# Side-chain substitutions in a nanobody designed against a DUF4279 domain

The site on this DUF4279 domain-containing protein from Acidobacteriota mixed basic, acidic and nonpolar side chains across strands and loops. A binder had to cover the nonpolar surface while replacing the water around any charged group it buried.

Target sequence: MSHKYTVEFRIYGKSLDPAAVTADLGLEPCRTVNPGTRRADGRLLEGLWAFDGDPSEAFSGSLEEALRFVLDLLHPLKERILAYRTSAHLVWWCGHFQSSFDGGYTLSAAVLGQLSDFGVEFTVDNYFSESEATAE

Starting nanobody (VHH): QVKLEESGGGLVQAGGSLRLSCAASGSIFSISSMGWFRQAPGKEREFVADITLSGSDTYYADSVKGRFTIYRDNYKNTVYLQMNSLKPEDTAVYYCNAYVFHNDLDYWGQGTQVTVSS

The two are predicted to dock like this:
């Protein structure tokens, strides 16, 4: 049984145009939503630009390594990225996919320092997958 | 454990007002767009109103615009729906919804009945 991690940096907001973000930053997102997109149930979605850098599967076993990968790609653009705070919301959105109840992750002081320097809210969402675990 | 608890439903005469409340537990409120949906007998659940996490941007179904107002109190982890100028067509079970944008998951309350008499 293994634990897997994903890391996304997200920019989102009512008027956020993800194509414009891609053009501005020169980075290819892993997921976008155009503002004003309507779900089948009628809910109106905000614009979304989500970036993971298309990581190797080798990074999926370590939150530390996945964060370093994305941080290294975003660091040269930090000031341009942070400028979006005036019109949008920014977040580190990490997934923790658990196939067992035990386990966790360690973040080095170096990575914690880089996250603090970036100054964007950090979120880890924990998922327990029934396809990889026996409920009984 | 996510819980959404609606309150404030009831019977009201046409032209009257009600305020629905939905208290959200734990961290779900701070990461969600909050909204209201409704379901009348024999009909599919339909969108009513939504307020985004990004702070006060609101969306309304055309059938309720100008009559209903959604707002959130982040201190109380509560979203409200002020319903004015109620019509018999507004009769439905109203469901609170928390939409977690990043993973496209919805959380639902148990629903509260609103009945508008003519």
């Amino acid at each position: 049984m293994s634990h897997k991690y994903t890391v996304e940096f997200r920019i989102y907001g009512k008027s956020l145009d993800p194509a414009a973000v891609t053009a501005d930053l020169g980075l290819e997102p892993c997921r976008t939503v155009n503002p004003g997109t309507r779900r089948a149930d009628g809910r109106l979605l905000e614009g979304l630009w989500a970036f993971d850098g298309d990581p190797s599967e080798a990074f999926s076993g370590s939150l530390e390594e996945a964060l370093r990968f994305v941080l290294d790609l975003l660091h040269p653009l930090k000031e341009r990225i942070l400028a979006y705070r005036t019109s949008a919301h920014l977040v580190w959105w990490c997934g923790h996919f658990q196939s067992s109840f035990d386990g966790g992750y360690t973040l080095s002081a170096a990575v914690l320092g880089q996250l603090s320097d970036f100054g964007v809210e950090f979120t880890v969402d924990n998922y327990f997958s029934e396809s990889e675990a026996t409920a009984e | 454990q996510v819980k959404l608890e609606e309150s404030g439903g009831g019977l009201v005469q046409a032209g009257g007002s009600l305020r629905l409340s939905c208290a959200a537990s734990g961290s779900i409120f701070s990461i969600s767009s909050m909204g209201w949906f409704r379901q009348a007998p024999g009909k599919e659940r339909e969108f009513v109103a939504d307020i985004t996490l990004s702070g006060s941007d609101t969306y309304y179904a055309d059938s309720v615009k100008g009559r209903f107002t959604i707002y959130r109190d982040n201190y109380k982890n509560t979203v409200y729906l002020q319903m004015n100028s109620l019509k018999p067509e507004d009769t439905a079970v109203y469901y609170c919804n928390a939409y977690v944008f990043h993973n496209d998951l919805d959380y639902w309350g148990q629903g509260t009945q609103v009945t508008v008499s003519s």

All structures and binding effects below came from computational prediction, not from experiment. Residues were numbered sequentially along each chain, without an antibody numbering scheme.

Initially, the binder's framework residues Phe37 and Phe47 lay against target Asp41, Gly42 and Arg43. Its CDR2 loop met target Tyr12, Lys14 and Glu46, while CDR3 stretched from target Arg39 to Trp93 and Asp125. Each candidate was compared with the baseline, the best design up to that point.

## 1. I31S and V100R

I31S in CDR1 and V100R in CDR3 gave a predicted gain. Val100 had made no lasting contact, whereas Arg100 formed a salt bridge with target Asp125, which lost its hydrogen bond to binder Asn103. Position 31 engaged the target with neither side chain. The new charge pair was the likelier cause, although it was not tested alone. This candidate became the baseline.

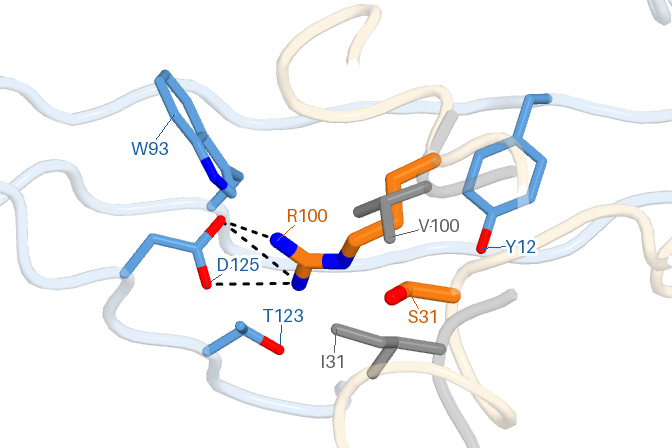
V100R and I31S near target Tyr12, Trp93 and Asp125, with old side chains gray, new ones orange and target residues blue. Here and below, any dashes link polar atoms that lie close in one sampled model; the text goes by what most predictions agree on, which may be fewer bonds.

## 2. S30R, S56G, D104E and L105K

S30R, S56G, D104E and L105K were together predicted to be beneficial. In CDR3, Asp104 had no stable partner in the baseline, but the longer Glu104 formed salt bridges with target Arg10 and Arg31. Arg30, Gly56 and Lys105 made no persistent contact. Extra acidic reach was a plausible explanation, though no substitution could be credited individually. All four were carried forward.

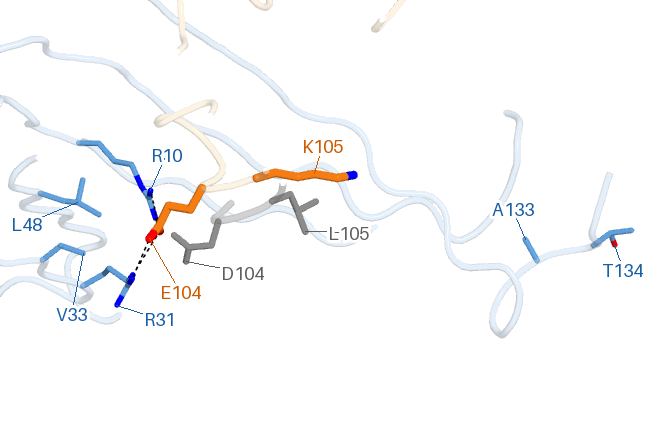
D104E and L105K near target Arg10 and Arg31.

## 3. D106E

D106E in CDR3 produced a predicted loss. Glu106 preserved the salt bridge with target Arg39 but came close to target Asp41, and binder His102 lost its backbone hydrogen bond to target Arg10. Here the extra methylene probably brought repulsion without a new partner. Asp106 was retained.

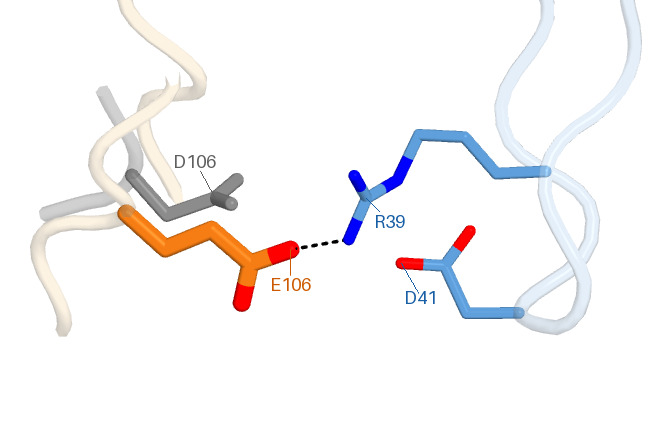
D106E beside target Arg39 and Asp41.

## 4. S31I, S33N, E104D and K105L

With S31I, S33N, E104D and K105L, the candidate was far inferior by the score. No reliable binding pose emerged, so its contacts could not be read. In the baseline, binder Ser33 had grazed target Arg43, and Glu104 had paired with target Arg10 and Arg31. The other three substitutions restored starting residues, which cast suspicion on Asn33 without isolating it.

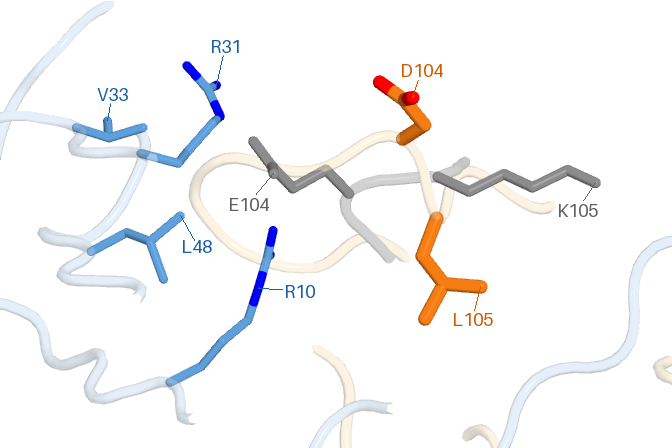
E104D and K105L, laid onto the baseline pose, near target Arg10 and Arg31.

## 5. S54F, G55L, H102F and E104D

S54F, G55L, H102F and E104D were predicted to be neutral as a group. The binder shifted, bringing Phe54 against target His89 and Leu55 against Ala88. Phe102 kept much of the histidine's packing, including that on target Tyr12, Val91 and Trp93. Asp104 paired with target Arg39 in place of Arg10 and Arg31. Gains and losses may have cancelled, and the baseline stood.

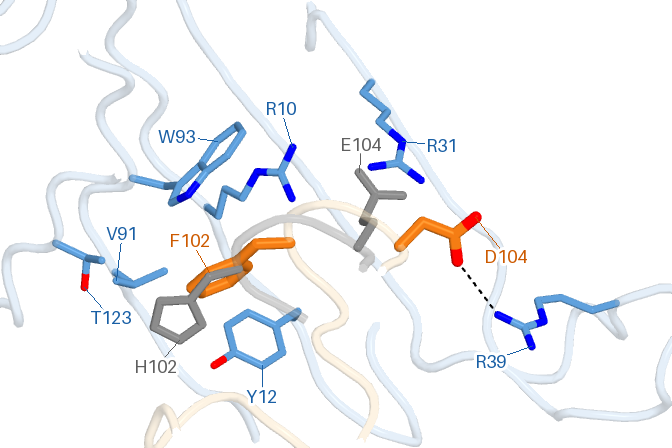
H102F and E104D among target Arg10, Tyr12, Arg31, Arg39 and Trp93.

## 6. T52F and R100P

A predicted loss followed T52F and R100P. In CDR2, Thr52 had only brushed target Glu46, while Phe52 covered Tyr12, Gly13, Glu46 and His89. Pro100, however, gave up the salt bridge with target Asp125, and binder His102 lost contact with target Arg10, Tyr12 and Val91. Proline may have distorted CDR3, outweighing any benefit from the ring. Neither substitution was kept.

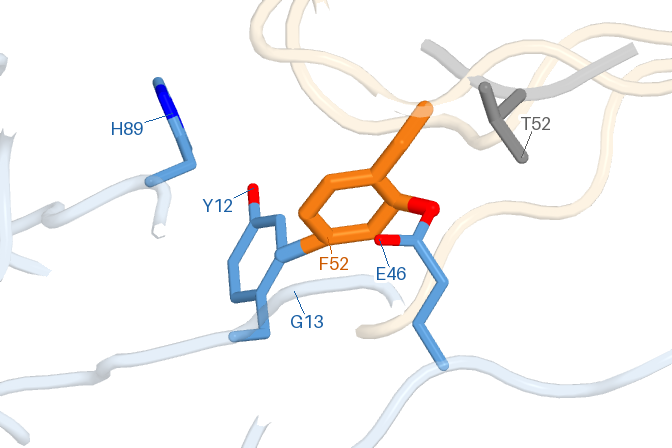
T52F against target Tyr12, Gly13, Glu46 and His89.

## 7. S33F and D50L

S33F and D50L were predicted to be strongly deleterious. The complex could not be modelled with confidence. Both binder positions had bordered target Arg43, with Asp50 supplying a salt bridge. Two hydrophobic replacements probably left the guanidinium crowded and short of polar partners, though their effects were not separated.

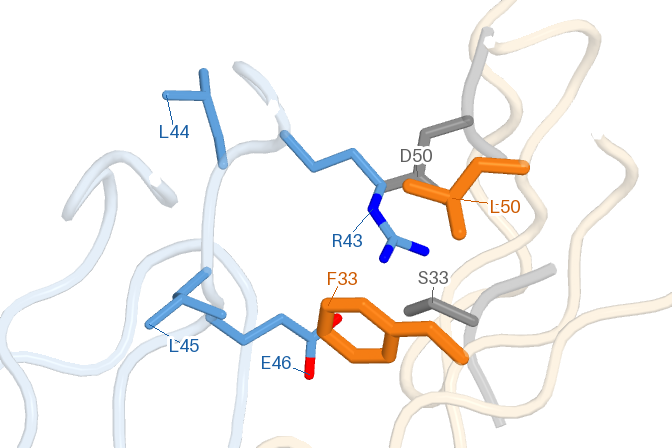
D50L and S33F near target Arg43, Leu44 and Leu45.

## 8. Y99K

Y99K alone caused a large predicted loss. Tyr99 in CDR3 had rested on target Arg43 and Leu45, and the lysine variant had no dependable pose. An aromatic ring can lie against both arginine and leucine, whereas lysine would have removed that flat surface and added positive charge to a basic patch.

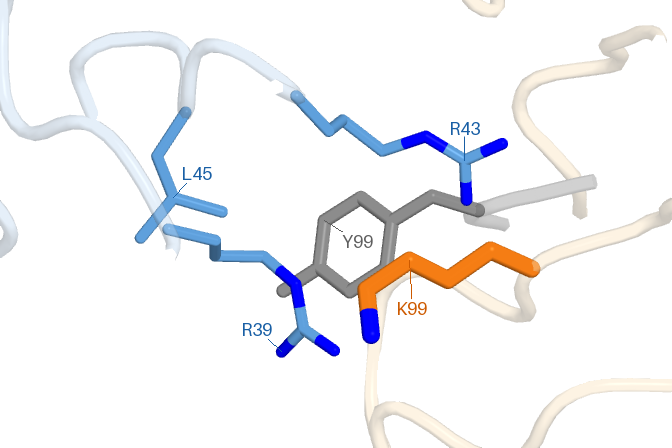
Y99K near target Arg39, Arg43 and Leu45.

## 9. N97R

The N97R candidate was far inferior by the score. Asn97, at the base of CDR3, had been hydrogen-bonded to target Arg43, and with arginine there the binder's placement became uncertain. A compact hydrogen-bond acceptor had given way to a long cation, making repulsion and crowding both plausible.

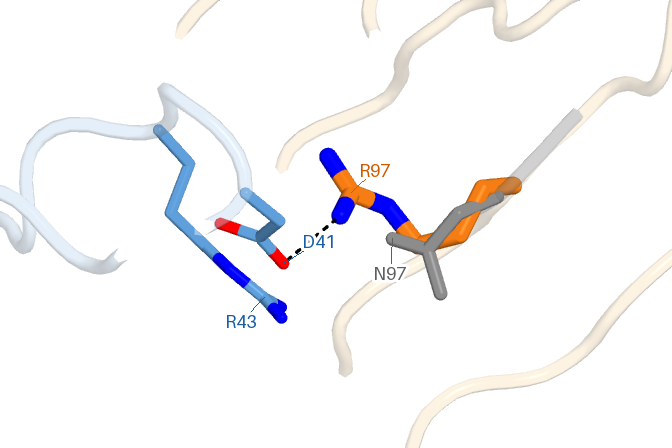
N97R near target Asp41 and Arg43.

## 10. G55L

G55L in CDR2 yielded a large predicted gain. Gly55 had made no sustained contact, but Leu55 packed on target Ala88 and the binder repositioned. CDR1 now engaged: Arg30 lay against target His89 and Glu121, and Ser31 hydrogen-bonded to His89. Binder Leu53 left target Tyr12, and His102 left Arg10 and Thr123.

A nonpolar contact at the edge of the site appeared to favor a better overall fit. The same substitution had been part of neutral candidate 5, whose other changes presumably masked its benefit. This candidate became the baseline.

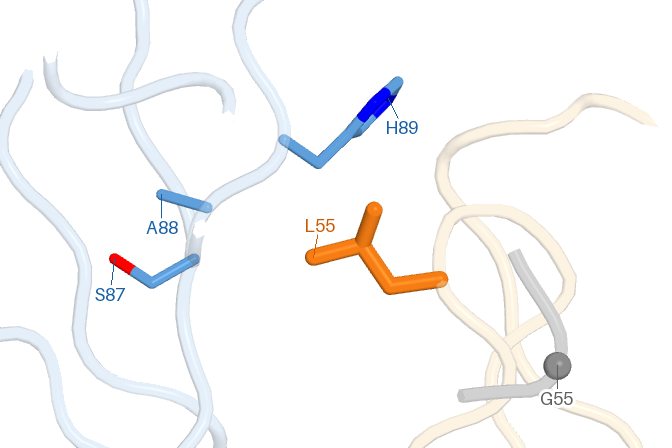
G55L beside target Ser87, Ala88 and His89, with the old binder laid onto the new pose.

## 11. S31H, D57K, T58Y and Y99Q

Combining S31H, D57K, T58Y and Y99Q was predicted to be highly deleterious. No credible pose remained. In the baseline, Ser31 had bonded to target His89, Asp57 and the Thr58 backbone had met target Lys14, and Tyr99 had covered target Arg43 and Leu45. Losing that ring again was a possible cause, as was placing Lys57 beside another lysine.

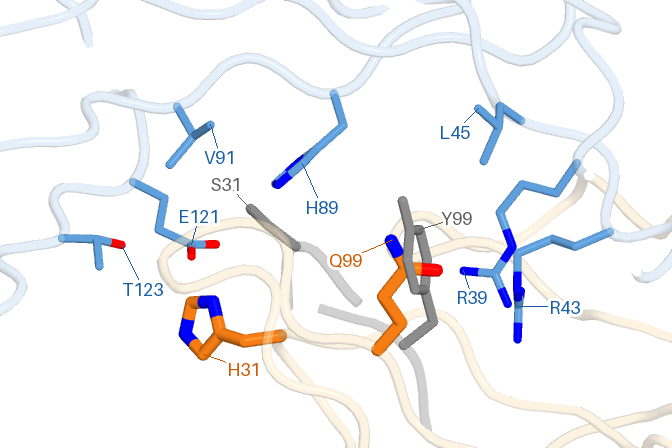
S31H and Y99Q, laid onto the baseline pose, near target Arg43, Leu45 and His89.

## 12. S54H, L55Y, R100N and H102Y

S54H, L55Y, R100N and H102Y led to a large predicted loss. His54 bonded to target Glu121, and Tyr55 exchanged Ala88 for Tyr12, Glu46 and His89. Asn100 traded the salt bridge with target Asp125 for a hydrogen bond to Tyr127. Tyr102 stayed on target Trp93 but left Tyr12 and Val91 for Thr6, Glu8 and Phe97. Binder Arg30 and Ser31 also released target His89. The new contacts evidently did not compensate for those displaced.

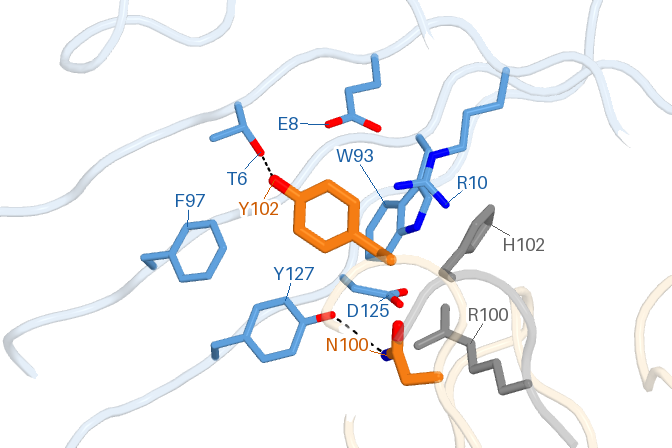
H102Y and R100N near target Thr6, Glu8, Trp93, Phe97, Asp125 and Tyr127.

## 13. S31K and D106Y

By the score, the candidate carrying S31K and D106Y was markedly inferior. Its binding mode was unresolved. Binder Asp106 had bridged target Arg39 and Arg43, a role that uncharged tyrosine could not fill, and lysine may have been too long to replace Ser31 beside target His89. Either change could have been responsible.

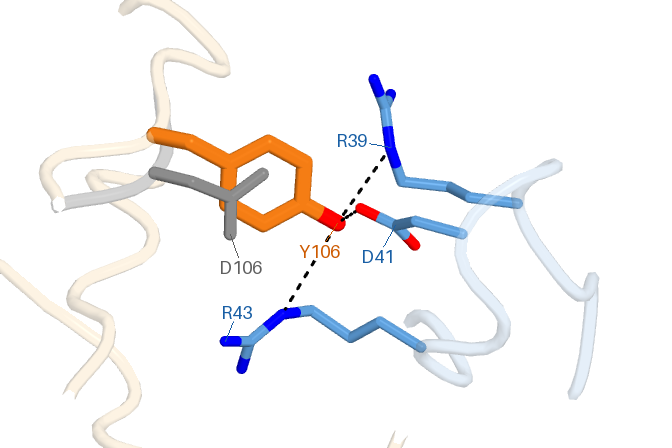
D106Y near target Arg39, Asp41 and Arg43.

## 14. L55Y

On its own, L55Y was predicted to be deleterious. Tyr55 still packed on target Ala88 and also reached His89. However, binder Arg30 lost its packing on His89, and Asp106 lost its salt bridge with target Arg43. The larger ring may have competed with CDR1 and disturbed the wider fit, so Leu55 was retained.

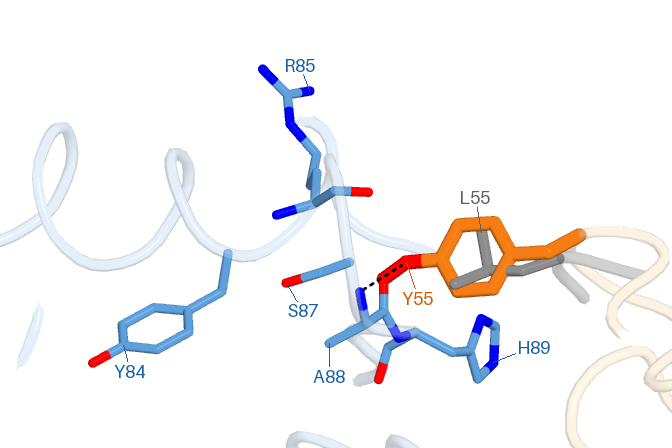
L55Y beside target Ser87, Ala88 and His89.

## 15. S33R and N97H

S33R with N97H resulted in a predicted loss. Ser33 and Asn97 had each hydrogen-bonded to target Arg43. Arg33 bonded instead to the backbone of target Leu44, and His97 hardly reached Arg43. Binder Asp50 also lost its salt bridge to Arg43, and Tyr99 its packing on Arg43 and Leu45. The bulkier pair seemed to break up the group surrounding this arginine and was not kept.

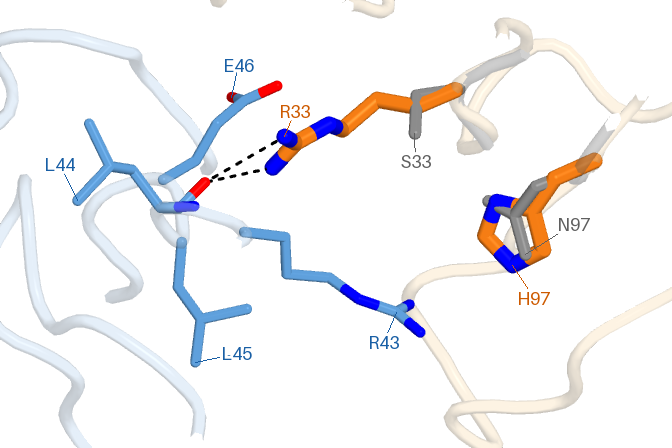
S33R and N97H near target Arg43, Leu44 and Leu45.

## 16. R30S

R30S in CDR1 made no appreciable predicted difference. Arg30 had packed on target His89 and formed a salt bridge with Glu121, while Ser30 offered a hydrogen bond to Glu121. A small polar group apparently sufficed, perhaps because water weakened the charge pair. The baseline kept Arg30.

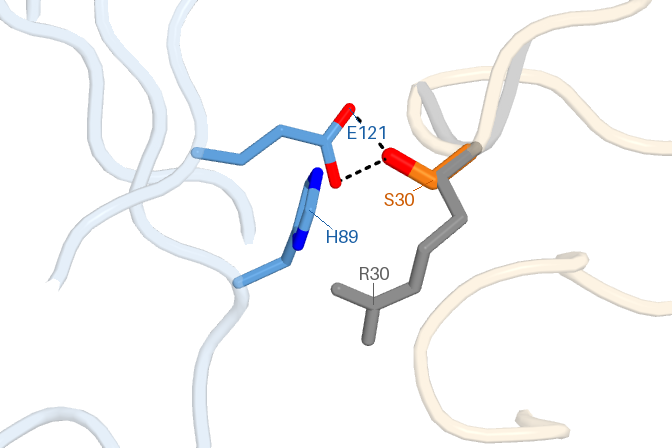
R30S near target His89 and Glu121.

## 17. S31E and N97K

S31E and N97K brought a large predicted loss. No trustworthy pose was obtained. The substitutions replaced the side chains bonded to target His89 and Arg43, respectively. Lys97 echoed the unfavorable cation of candidate 9, while Glu31 might have been repelled by target Glu121. Their contributions could not be distinguished.

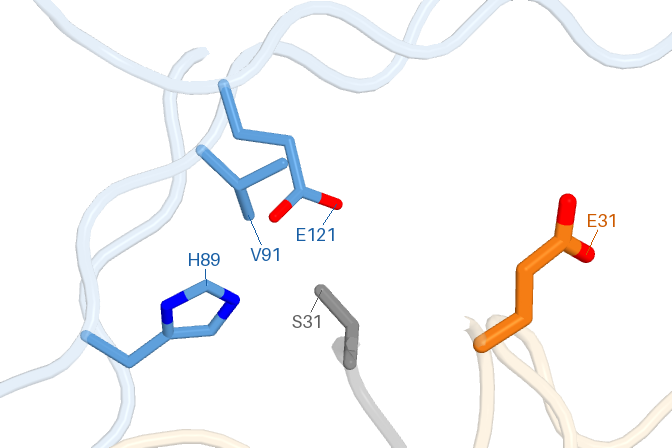
S31E, laid onto the baseline pose, near target His89, Val91 and Glu121.

## The final design and what the target favored

Candidate 10 was the best overall, carrying S30R, I31S, G55L, S56G, V100R, D104E and L105K. It was far superior to the start by the score, and its interface was predicted with confidence.

Final sequence: QVKLEESGGGLVQAGGSLRLSCAASGSIFRSSSMGWFRQAPGKEREFVADITLSLGDTYYADSVKGRFTIYRDNYKNTVYLQMNSLKPEDTAVYYCNAYRFHNEKDYWGQGTQVTVSS

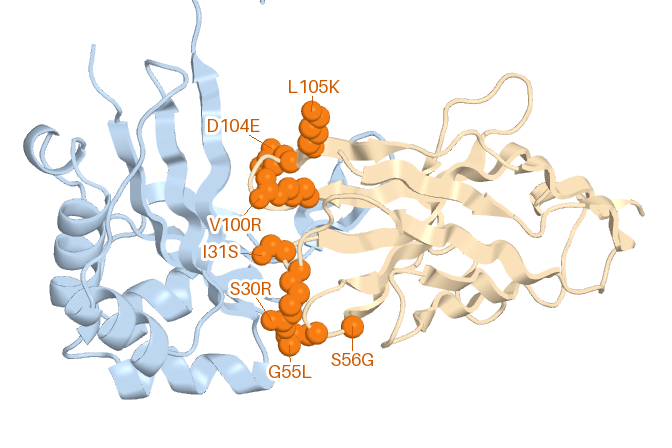
The final complex, with the target pale blue, the binder pale orange and side chains that differ from the start as orange spheres.

The predictions favored a closely fitted surround for target Arg43: small polar binder residues at Ser33 and Asn97, carboxylates at Asp50 and Asp106, and aromatic surfaces from Phe37, Phe47 and Tyr99. Single substitutions gave the clearest evidence, supporting tyrosine over lysine at 99, asparagine over arginine at 97, and aspartate over glutamate at 106, which also paired with target Arg39.

On the other side of the site, the predictions preferred leucine at binder position 55, against target Ala88, to either glycine or tyrosine. Position 30 accepted arginine or serine. Evidence from combined substitutions alone pointed to a small polar Ser31 beside target His89, a basic Arg100 opposite Asp125, and a long acidic Glu104 near Arg31. Binder His102 covered target Tyr12, Val91 and Trp93, and phenylalanine retained that packing.

The predictions disfavored added positive charge or bulk around target Arg43, a longer acid beside target Asp41, and larger side chains that gained local contacts at the expense of the surrounding interface.